# Substitutions in a minibinder against L-2-amino-thiazoline-4-carboxylic acid hydrolase

The starting design, a 72-residue minibinder, lay with two helices against L-2-amino-thiazoline-4-carboxylic acid hydrolase from Thermodesulfobacteriota.

Target sequence: MLARVYRVLCPQVGPEKALAVIRSAVEGAAEAAGREFAASAAEGPCLAHFATVVDRWREGNALEIEDLRVTERELSFRVTRCAYAELYRSMGLSETLAHTLSCSRDGAFVRGYHPGLRMEREGTIVEGHGSCRFRFLWVPSGD

Starting binder: QDPFEALEAVLAKAYQKLQSYNFKEYMEINEYFAEPVIELFLRLLEGEDPESPLREAYKEMDEALDEYEENQ

Backbone model:
Amino acid sequence: MLARVYRVLCPQVGPEKALAVIRSAVEGAAEAAGREFAASAAEGPCLAHFATVVDRWREGNALEIEDLRVTERELSFRVTRCAYAELYRSMGLSETLAHTLSCSRDGAFVRGYHPGLRMEREGTIVEGHGSCRFRFLWVPSGD
Amino acid sequence: QDPFEALEAVLAKAYQKLQSYNFKEYMEINEYFAEPVIELFLRLLEGEDPESPLREAYKEMDEALDEYEENQ
């Protein structure tokens, strides 16, 4: 869908505007999804509830994950394979477009979830790293 | 309404509808959304009032989802 939409937009408005439209839509939808996920938490949003999203993100062989750790204030893991990254590379998409279509969602999702949830990511597979290293921190108060 | 704002809203909605599906299911359905979204955008660029094109795009996306689930 999005790659095809980008190809139609480019001749109409140029590559910069086409990318901006797609980025806005992807991040807007991801932020809304984060809000909806937080609302599904019967006892309210917290790191333990947020950590359940990892199983959702893995569904359909989308991600291979190693070193999953959950504590009271930290969720961390390493993504060693991302099917979205493989798909977009097989299509010959630029690194910037592939990152926009997939990786930009994660930060937006976290922003929609709860203001006390922070994400740190060290590298992405789309950018040529061997893995995506995620660290989610819960900072509700006193920090 | 700005045709780019309407396109952004429909794309965001389309993507949000698809987020309930896993990657494998997404790969099977997502392209059915491409045509309605592209058609909407081109109609808005020609100056059509957004109300009817938006309604049609959402209807076509819902029909595509219904057909996908029926064939599962």

Helix 1 ran along target Val21, Ala25 and Ala29. Helix 2 began near target Gly60 and Tyr84, then followed the target's N-terminal stretch from Met1 to Gln12. All structures and binding effects here were computed, not measured. Each step altered the template, meaning the best design so far.

## Step 1: p.Gln19Asn, p.Ala34Ile, p.Phe41Ala

Introducing these substitutions left predicted binding steady, so the template stayed. Ile34 touched target Met1 and Arg4, as alanine had, and position 19 remained peripheral. Ala41 gave up the phenylalanine's contacts with target Leu9 and Gln12, suggesting that the ring was dispensable or its loss offset.

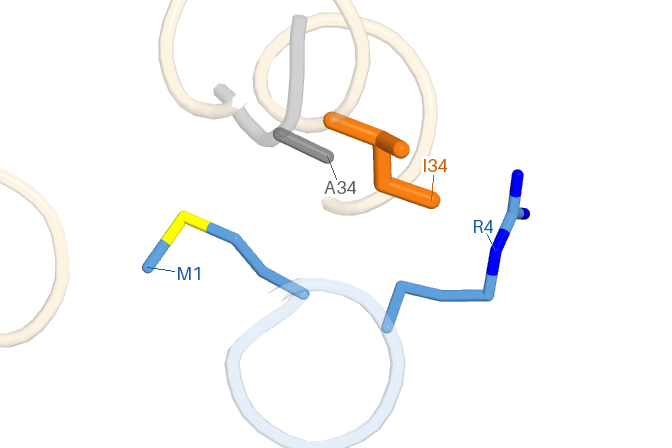
Binder p.Ala34Ile beside target Met1 and Arg4, with the old side chain gray, the new one orange and target residues blue. In every panel, a dashed line is a polar contact in that particular model; the text counts only contacts that most of the models share.

## Step 2: p.Phe4Met, p.Glu8Arg, p.Lys24Glu

This trio seemed to help predicted binding and became the template. Met4 kept target Val13 and traded Lys17 for Val21, a nonpolar partner suited to methionine. Arg8 lay against target Val21 and Ser24, like the glutamate before it. Glu24 stayed beside target Gly60 and added a hydrogen bond to Asn61.

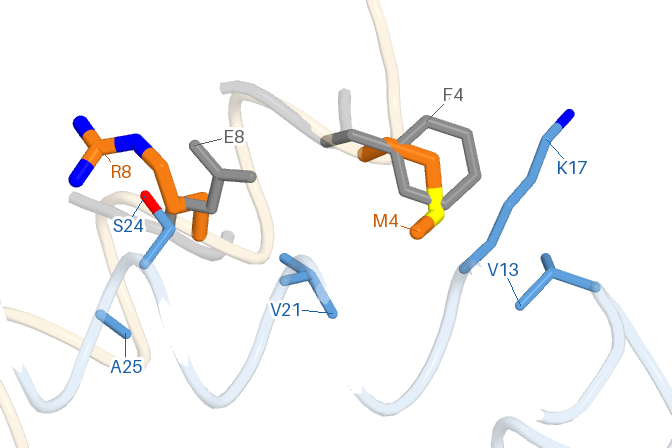
Binder p.Glu8Arg and p.Phe4Met among target Val13, Lys17, Val21, Ser24 and Ala25.

## Step 3: p.Arg8Glu, p.Tyr32Pro

These changes rendered the modelled binder no more or less sticky, and were dropped. Glu8 retained target Val21 but left Ser24, while neither residue at position 32 engaged the target steadily. The charge at position 8 therefore probably did not drive the preceding gain.

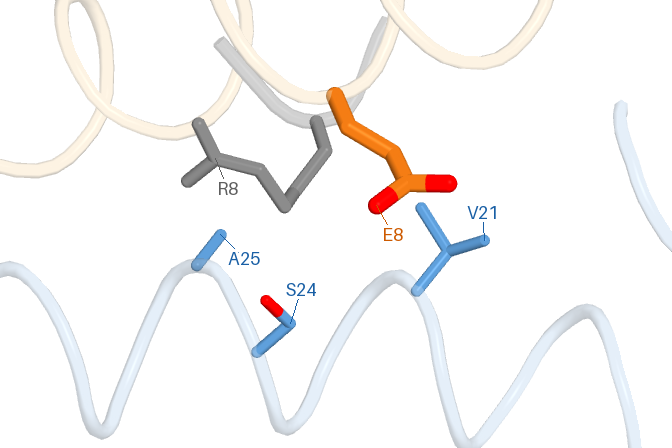
Binder p.Arg8Glu near target Val21, Ser24 and Ala25.

## Step 4: p.Leu18Met, p.Glu24Lys, p.Ala34Ser

This variant was predicted to be a poorer binder than the template. Met18 preserved the contact with target Met1, and Ser34 those with Met1 and Arg4. Lys24 lost the hydrogen bond to target Asn61 and only grazed Gly60. That retreat, or a polar hydroxyl beside the target's methionine, may have been the cost.

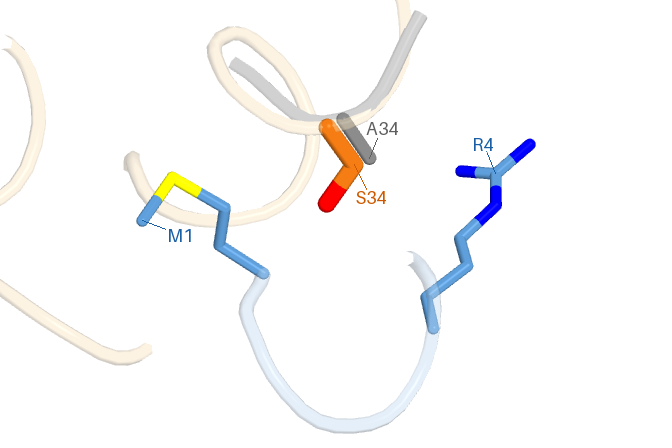
Binder p.Ala34Ser beside target Met1 and Arg4.

## Step 5: p.Leu11Ile, p.Glu24Asp

The computed verdict was an equivalent binder, which was not kept. Ile11 touched target Ala25 where leucine had touched Val5. The shorter Asp24 held target Gly60 without bonding to Asn61, so that hydrogen bond appeared inessential.

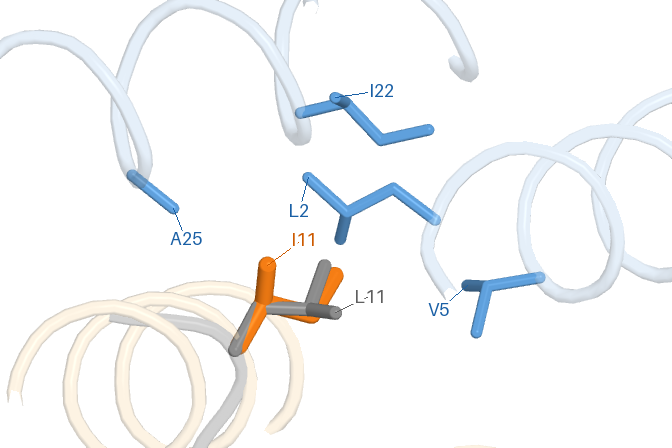
Binder p.Leu11Ile among target Leu2, Val5, Ile22 and Ala25.

## Step 6: p.Ala14His, p.Glu31Asn

With these substitutions, predicted binding became far looser. The variant could not be placed reliably, leaving no new contacts to interpret. In the template, Ala14 touched target Met1, while Glu31 hydrogen-bonded to the Met1 backbone and formed a salt bridge with Arg4. Crowding by histidine and loss of the charge were both plausible causes.

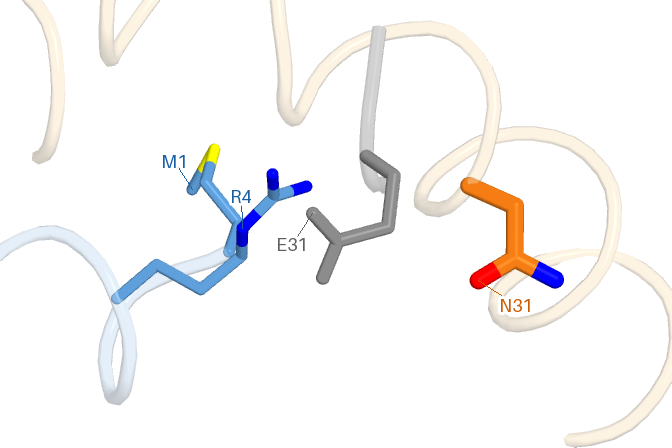
Binder p.Glu31Asn with target Met1 and Arg4.

## Step 7: p.Tyr15Leu, p.Gln16Leu

The two leucines seemed to help predicted binding greatly and entered the template. Leu15 surrendered the tyrosine's hydrogen bond to target Arg105, but kept Leu2, Val26 and Ala29 and added Met1. Gln16 had merely brushed target Ala29 and Glu36, whereas Leu16 settled against Ala29 and Ala32. Aliphatic side chains probably matched this alanine-rich face better, though neither substitution was tested alone.

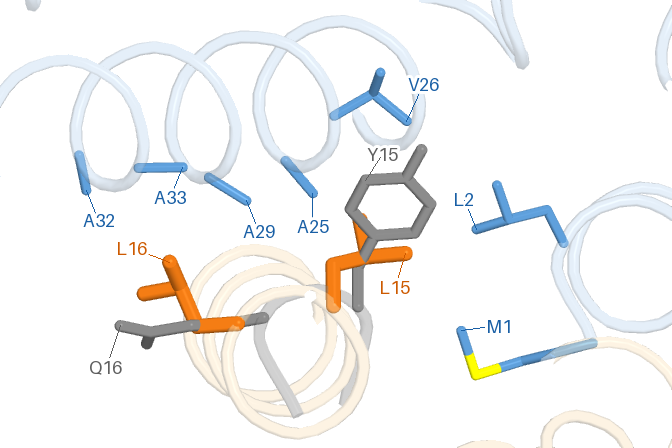
Binder p.Tyr15Leu and p.Gln16Leu against target Met1, Leu2, Ala25, Val26, Ala29, Ala32 and Ala33.

## Step 8: p.Leu18Gln, p.Glu24Lys, p.Ala34Arg

These changes made the modelled binder far less sticky and were discarded. Position 18 stayed marginal, and Lys24 again loosened the contact with target Gly60. Arg34 left target Met1, which alanine had touched, and brought positive charge close to target Arg4, so repulsion probably contributed.

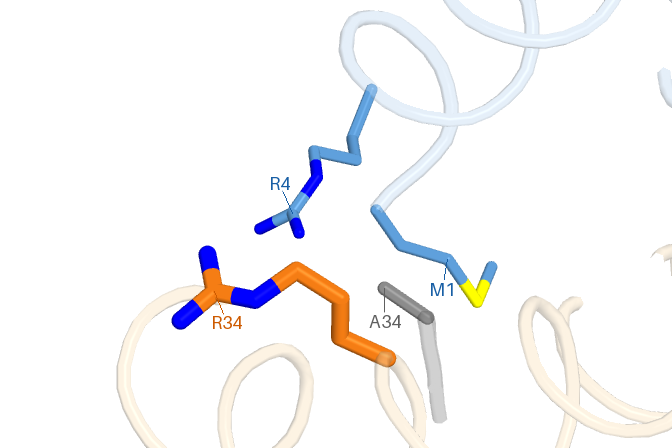
Binder p.Ala34Arg beside target Met1 and Arg4.

## Step 9: p.Ala12Ile, p.Glu35Asp

This pair gave a better predicted binder and was carried forward. Ile12 extended the alanine's contact with target Ala25 to Ala29, plausibly covering more nonpolar surface. Asp35 preserved the salt bridge to target Arg4. Elsewhere, binder Glu31 regained its own bridge to that arginine, and binder Arg8 hydrogen-bonded to target Ser24.

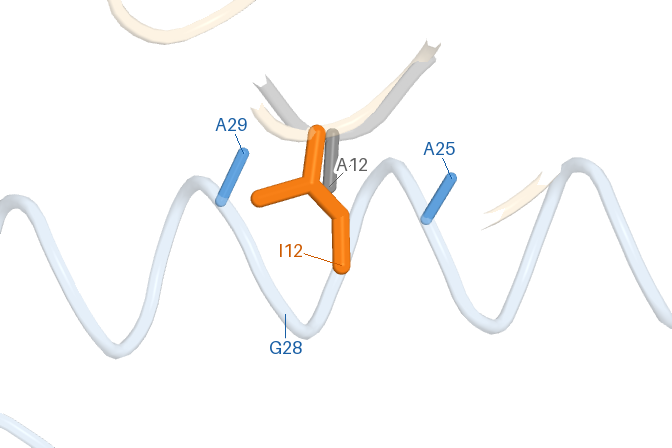
Binder p.Ala12Ile over target Ala25, Gly28 and Ala29.

## Step 10: p.Glu31Met, p.Phe41Leu

The prediction here was a severely impaired binder, and the template stood. Met31 lost both the hydrogen bond to target Met1 and the bridge to Arg4. Leu41 exchanged target Gln12 for Val5 and Val8 while keeping Leu9. Since even alanine had been tolerated at position 41, losing the glutamate was the likelier cause.

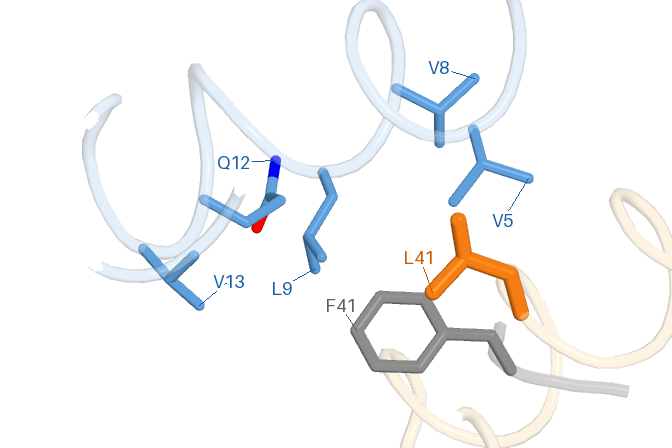
Binder p.Phe41Leu near target Val5, Val8, Leu9, Gln12 and Val13.

## Step 11: p.Ile12Glu, p.Phe23Tyr

On introducing these, predicted binding held steady, and neither was retained. Glu12 still covered target Ala25 and Ala29 and also reached Gly28, perhaps because its methylenes could stand in for isoleucine. Tyr23 kept the phenylalanine's place against target Ala62, Ala83 and Tyr84.

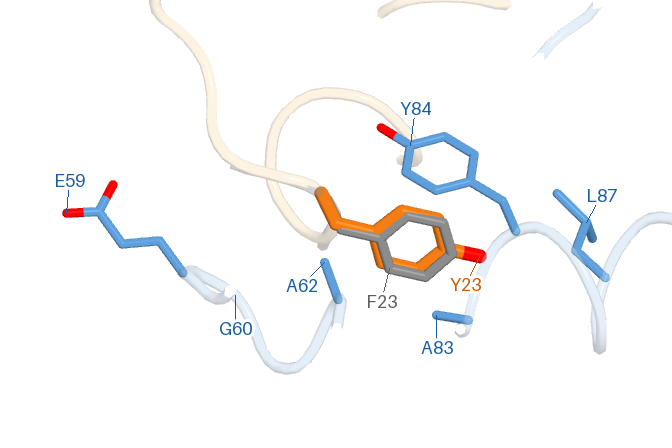
Binder p.Phe23Tyr among target Glu59, Gly60, Ala62, Ala83, Tyr84 and Leu87.

## Step 12: p.Leu11Tyr, p.Glu31Asp

This pair seemed to hurt predicted binding and was set aside. Tyr11 added target Leu2 and Ile22 to the leucine's Val5 and Ala25, and hydrogen-bonded to the Leu2 backbone. However, binder Ala14 and Leu15 lost target Met1, possibly displaced by the ring. Asp31 still bonded to the target's Met1 backbone but no longer bridged to Arg4.

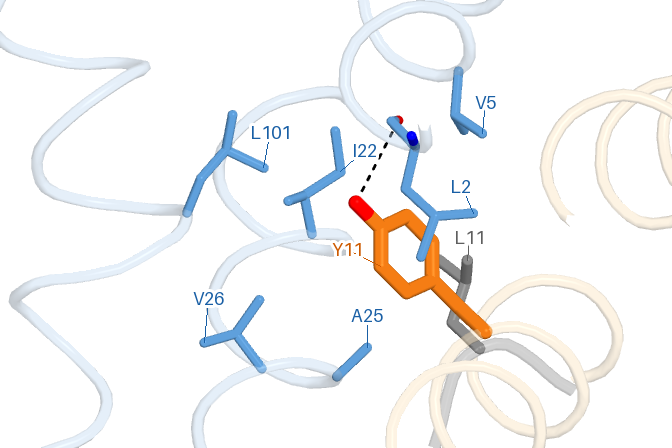
Binder p.Leu11Tyr among target Leu2, Val5, Ile22, Ala25, Val26 and Leu101.

## Step 13: p.Glu24Ile, p.Ala34Leu

These substitutions left the modelled binder much less sticky than the template. Ile24 kept target Gly60 but could not hydrogen-bond to Asn61. Leu34 shifted from target Met1 toward Val5, and binder Asp35 lost its bridge to target Arg4. Leucine may have disturbed this corner, although isoleucine's tolerance there argued against size alone.

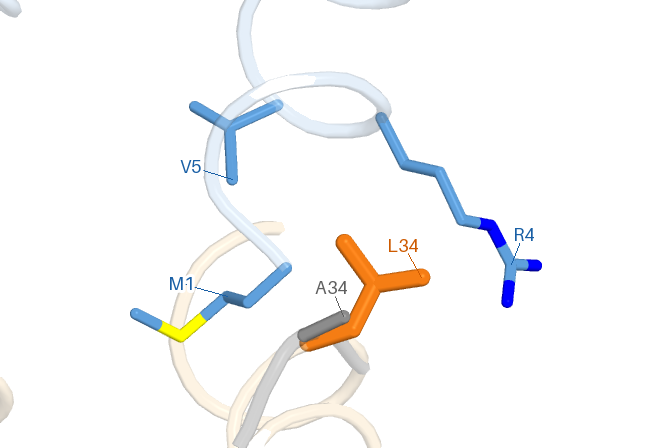
Binder p.Ala34Leu beside target Met1, Arg4 and Val5.

## Step 14: p.Gln19Ile, p.Met27Trp

This variant was predicted to be on par with the template, which stayed. Ile19 traded a hydrogen bond to target Glu36 for contact with Ala33. Trp27 reached target Tyr88 as well as the methionine's partner, Leu87, so there seemed to be room for a large ring.

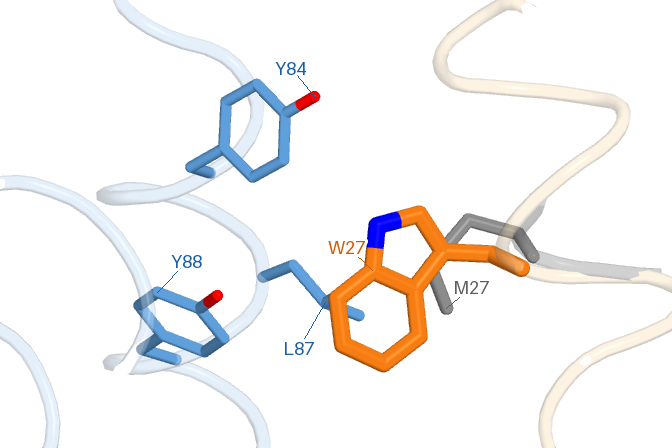
Binder p.Met27Trp near target Tyr84, Leu87 and Tyr88.

## Step 15: p.Arg8Lys, p.Leu45Asn

The computed verdict was again equivalence, and the pair was dropped. Lys8 left target Val21 but retained Ala25 and the hydrogen bond to Ser24. Asn45 replaced the leucine's packing against target Gln12 with a hydrogen bond, suggesting that this edge accepted either chemistry.

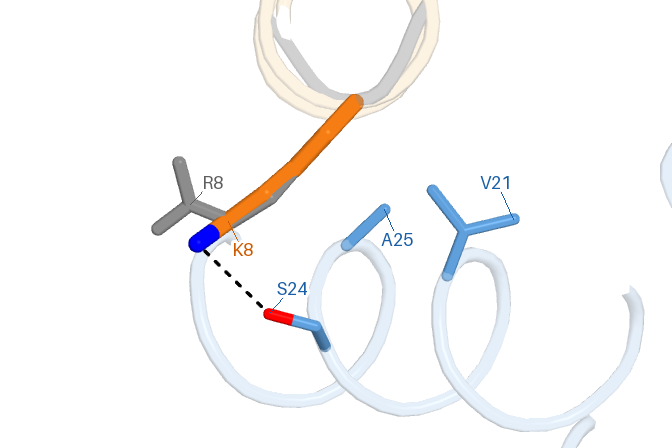
Binder p.Arg8Lys near target Val21, Ser24 and Ala25.

## Step 16: p.Leu11His, p.Ile12Gly

Introducing these gave far looser predicted binding, and both were rejected. His11 touched target Leu2 and Ile22 besides Val5 and Ala25, putting a polar ring in hydrophobic surroundings. Gly12 nearly abandoned target Ala25 and Ala29, and glycine also tends to destabilize helices. Either could have been responsible.

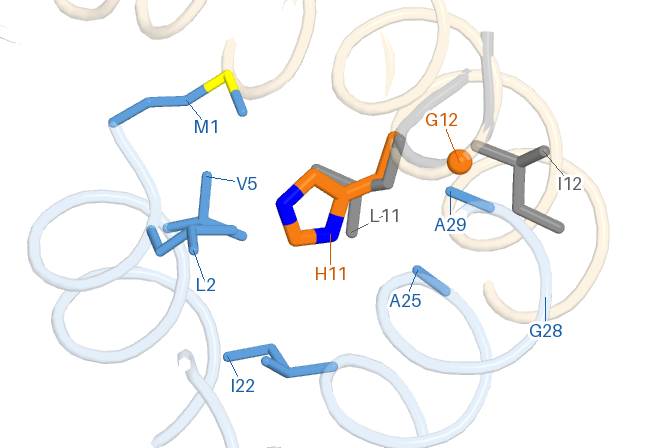
Binder p.Leu11His and p.Ile12Gly with target Met1, Leu2, Val5, Ile22, Ala25, Gly28 and Ala29.

## Step 17: p.Gln19Tyr, p.Ala34Gly

This pair seemed to hurt predicted binding badly and was not adopted. Tyr19 gave up the hydrogen bond to target Glu36 to lie against Ala29 and Arg105. Gly34 scarcely reached the alanine's partners, target Met1 and Arg4. Position 19 had tolerated other changes, making glycine the stronger suspect.

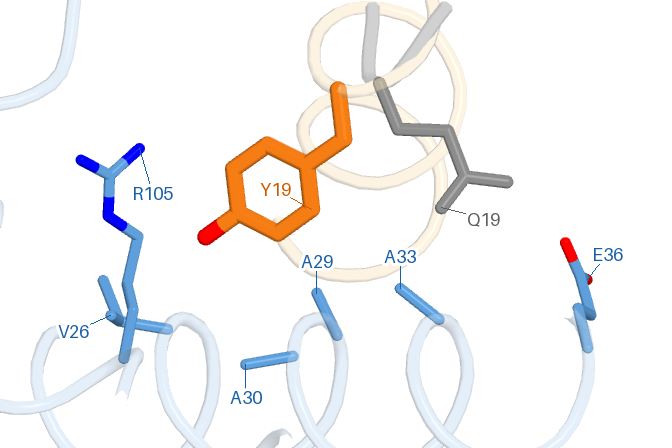
Binder p.Gln19Tyr among target Val26, Ala29, Ala30, Ala33, Glu36 and Arg105.

## What this target wants from a binder

The best design came from step 9 and combined p.Phe4Met, p.Glu8Arg, p.Ala12Ile, p.Tyr15Leu, p.Gln16Leu, p.Lys24Glu and p.Glu35Asp. It was predicted to bind far better than the start, with a confidently modelled interface.

Final binder: QDPMEALRAVLIKALLKLQSYNFEEYMEINEYFADPVIELFLRLLEGEDPESPLREAYKEMDEALDEYEENQ

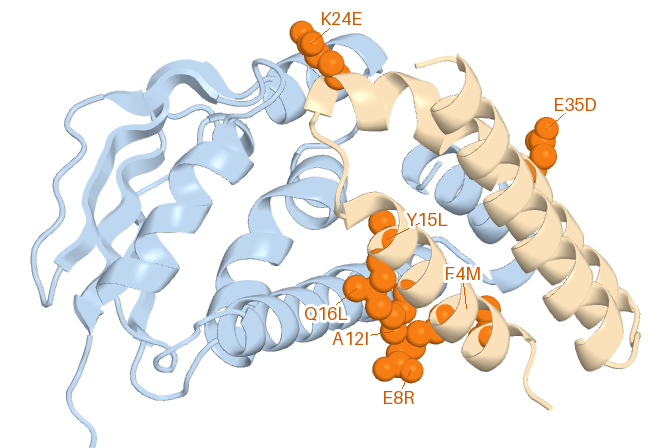
The final complex, with the target pale blue, the binder pale orange and side chains that differ from the start as orange spheres.

Because substitutions came in groups, individual preferences remained inferences. On helix 1, the predictions favored leucines at binder positions 15 and 16 against the target surface around Ala29, leucine or isoleucine at 11, and a side chain at 12 long enough to span target Ala25 and Ala29.

On helix 2, they favored Glu31 and an acidic residue at 35 facing the target's Met1 and Arg4, with alanine at 34. Position 23 accepted either phenylalanine or tyrosine, and position 24 did best when acidic. Positions 8, 27 and 45 appeared permissive.

The predictions argued against replacing Glu31, putting rings at 11, glycine at 12 or 34, or leucine at 34, and bringing positive charge beside target Arg4.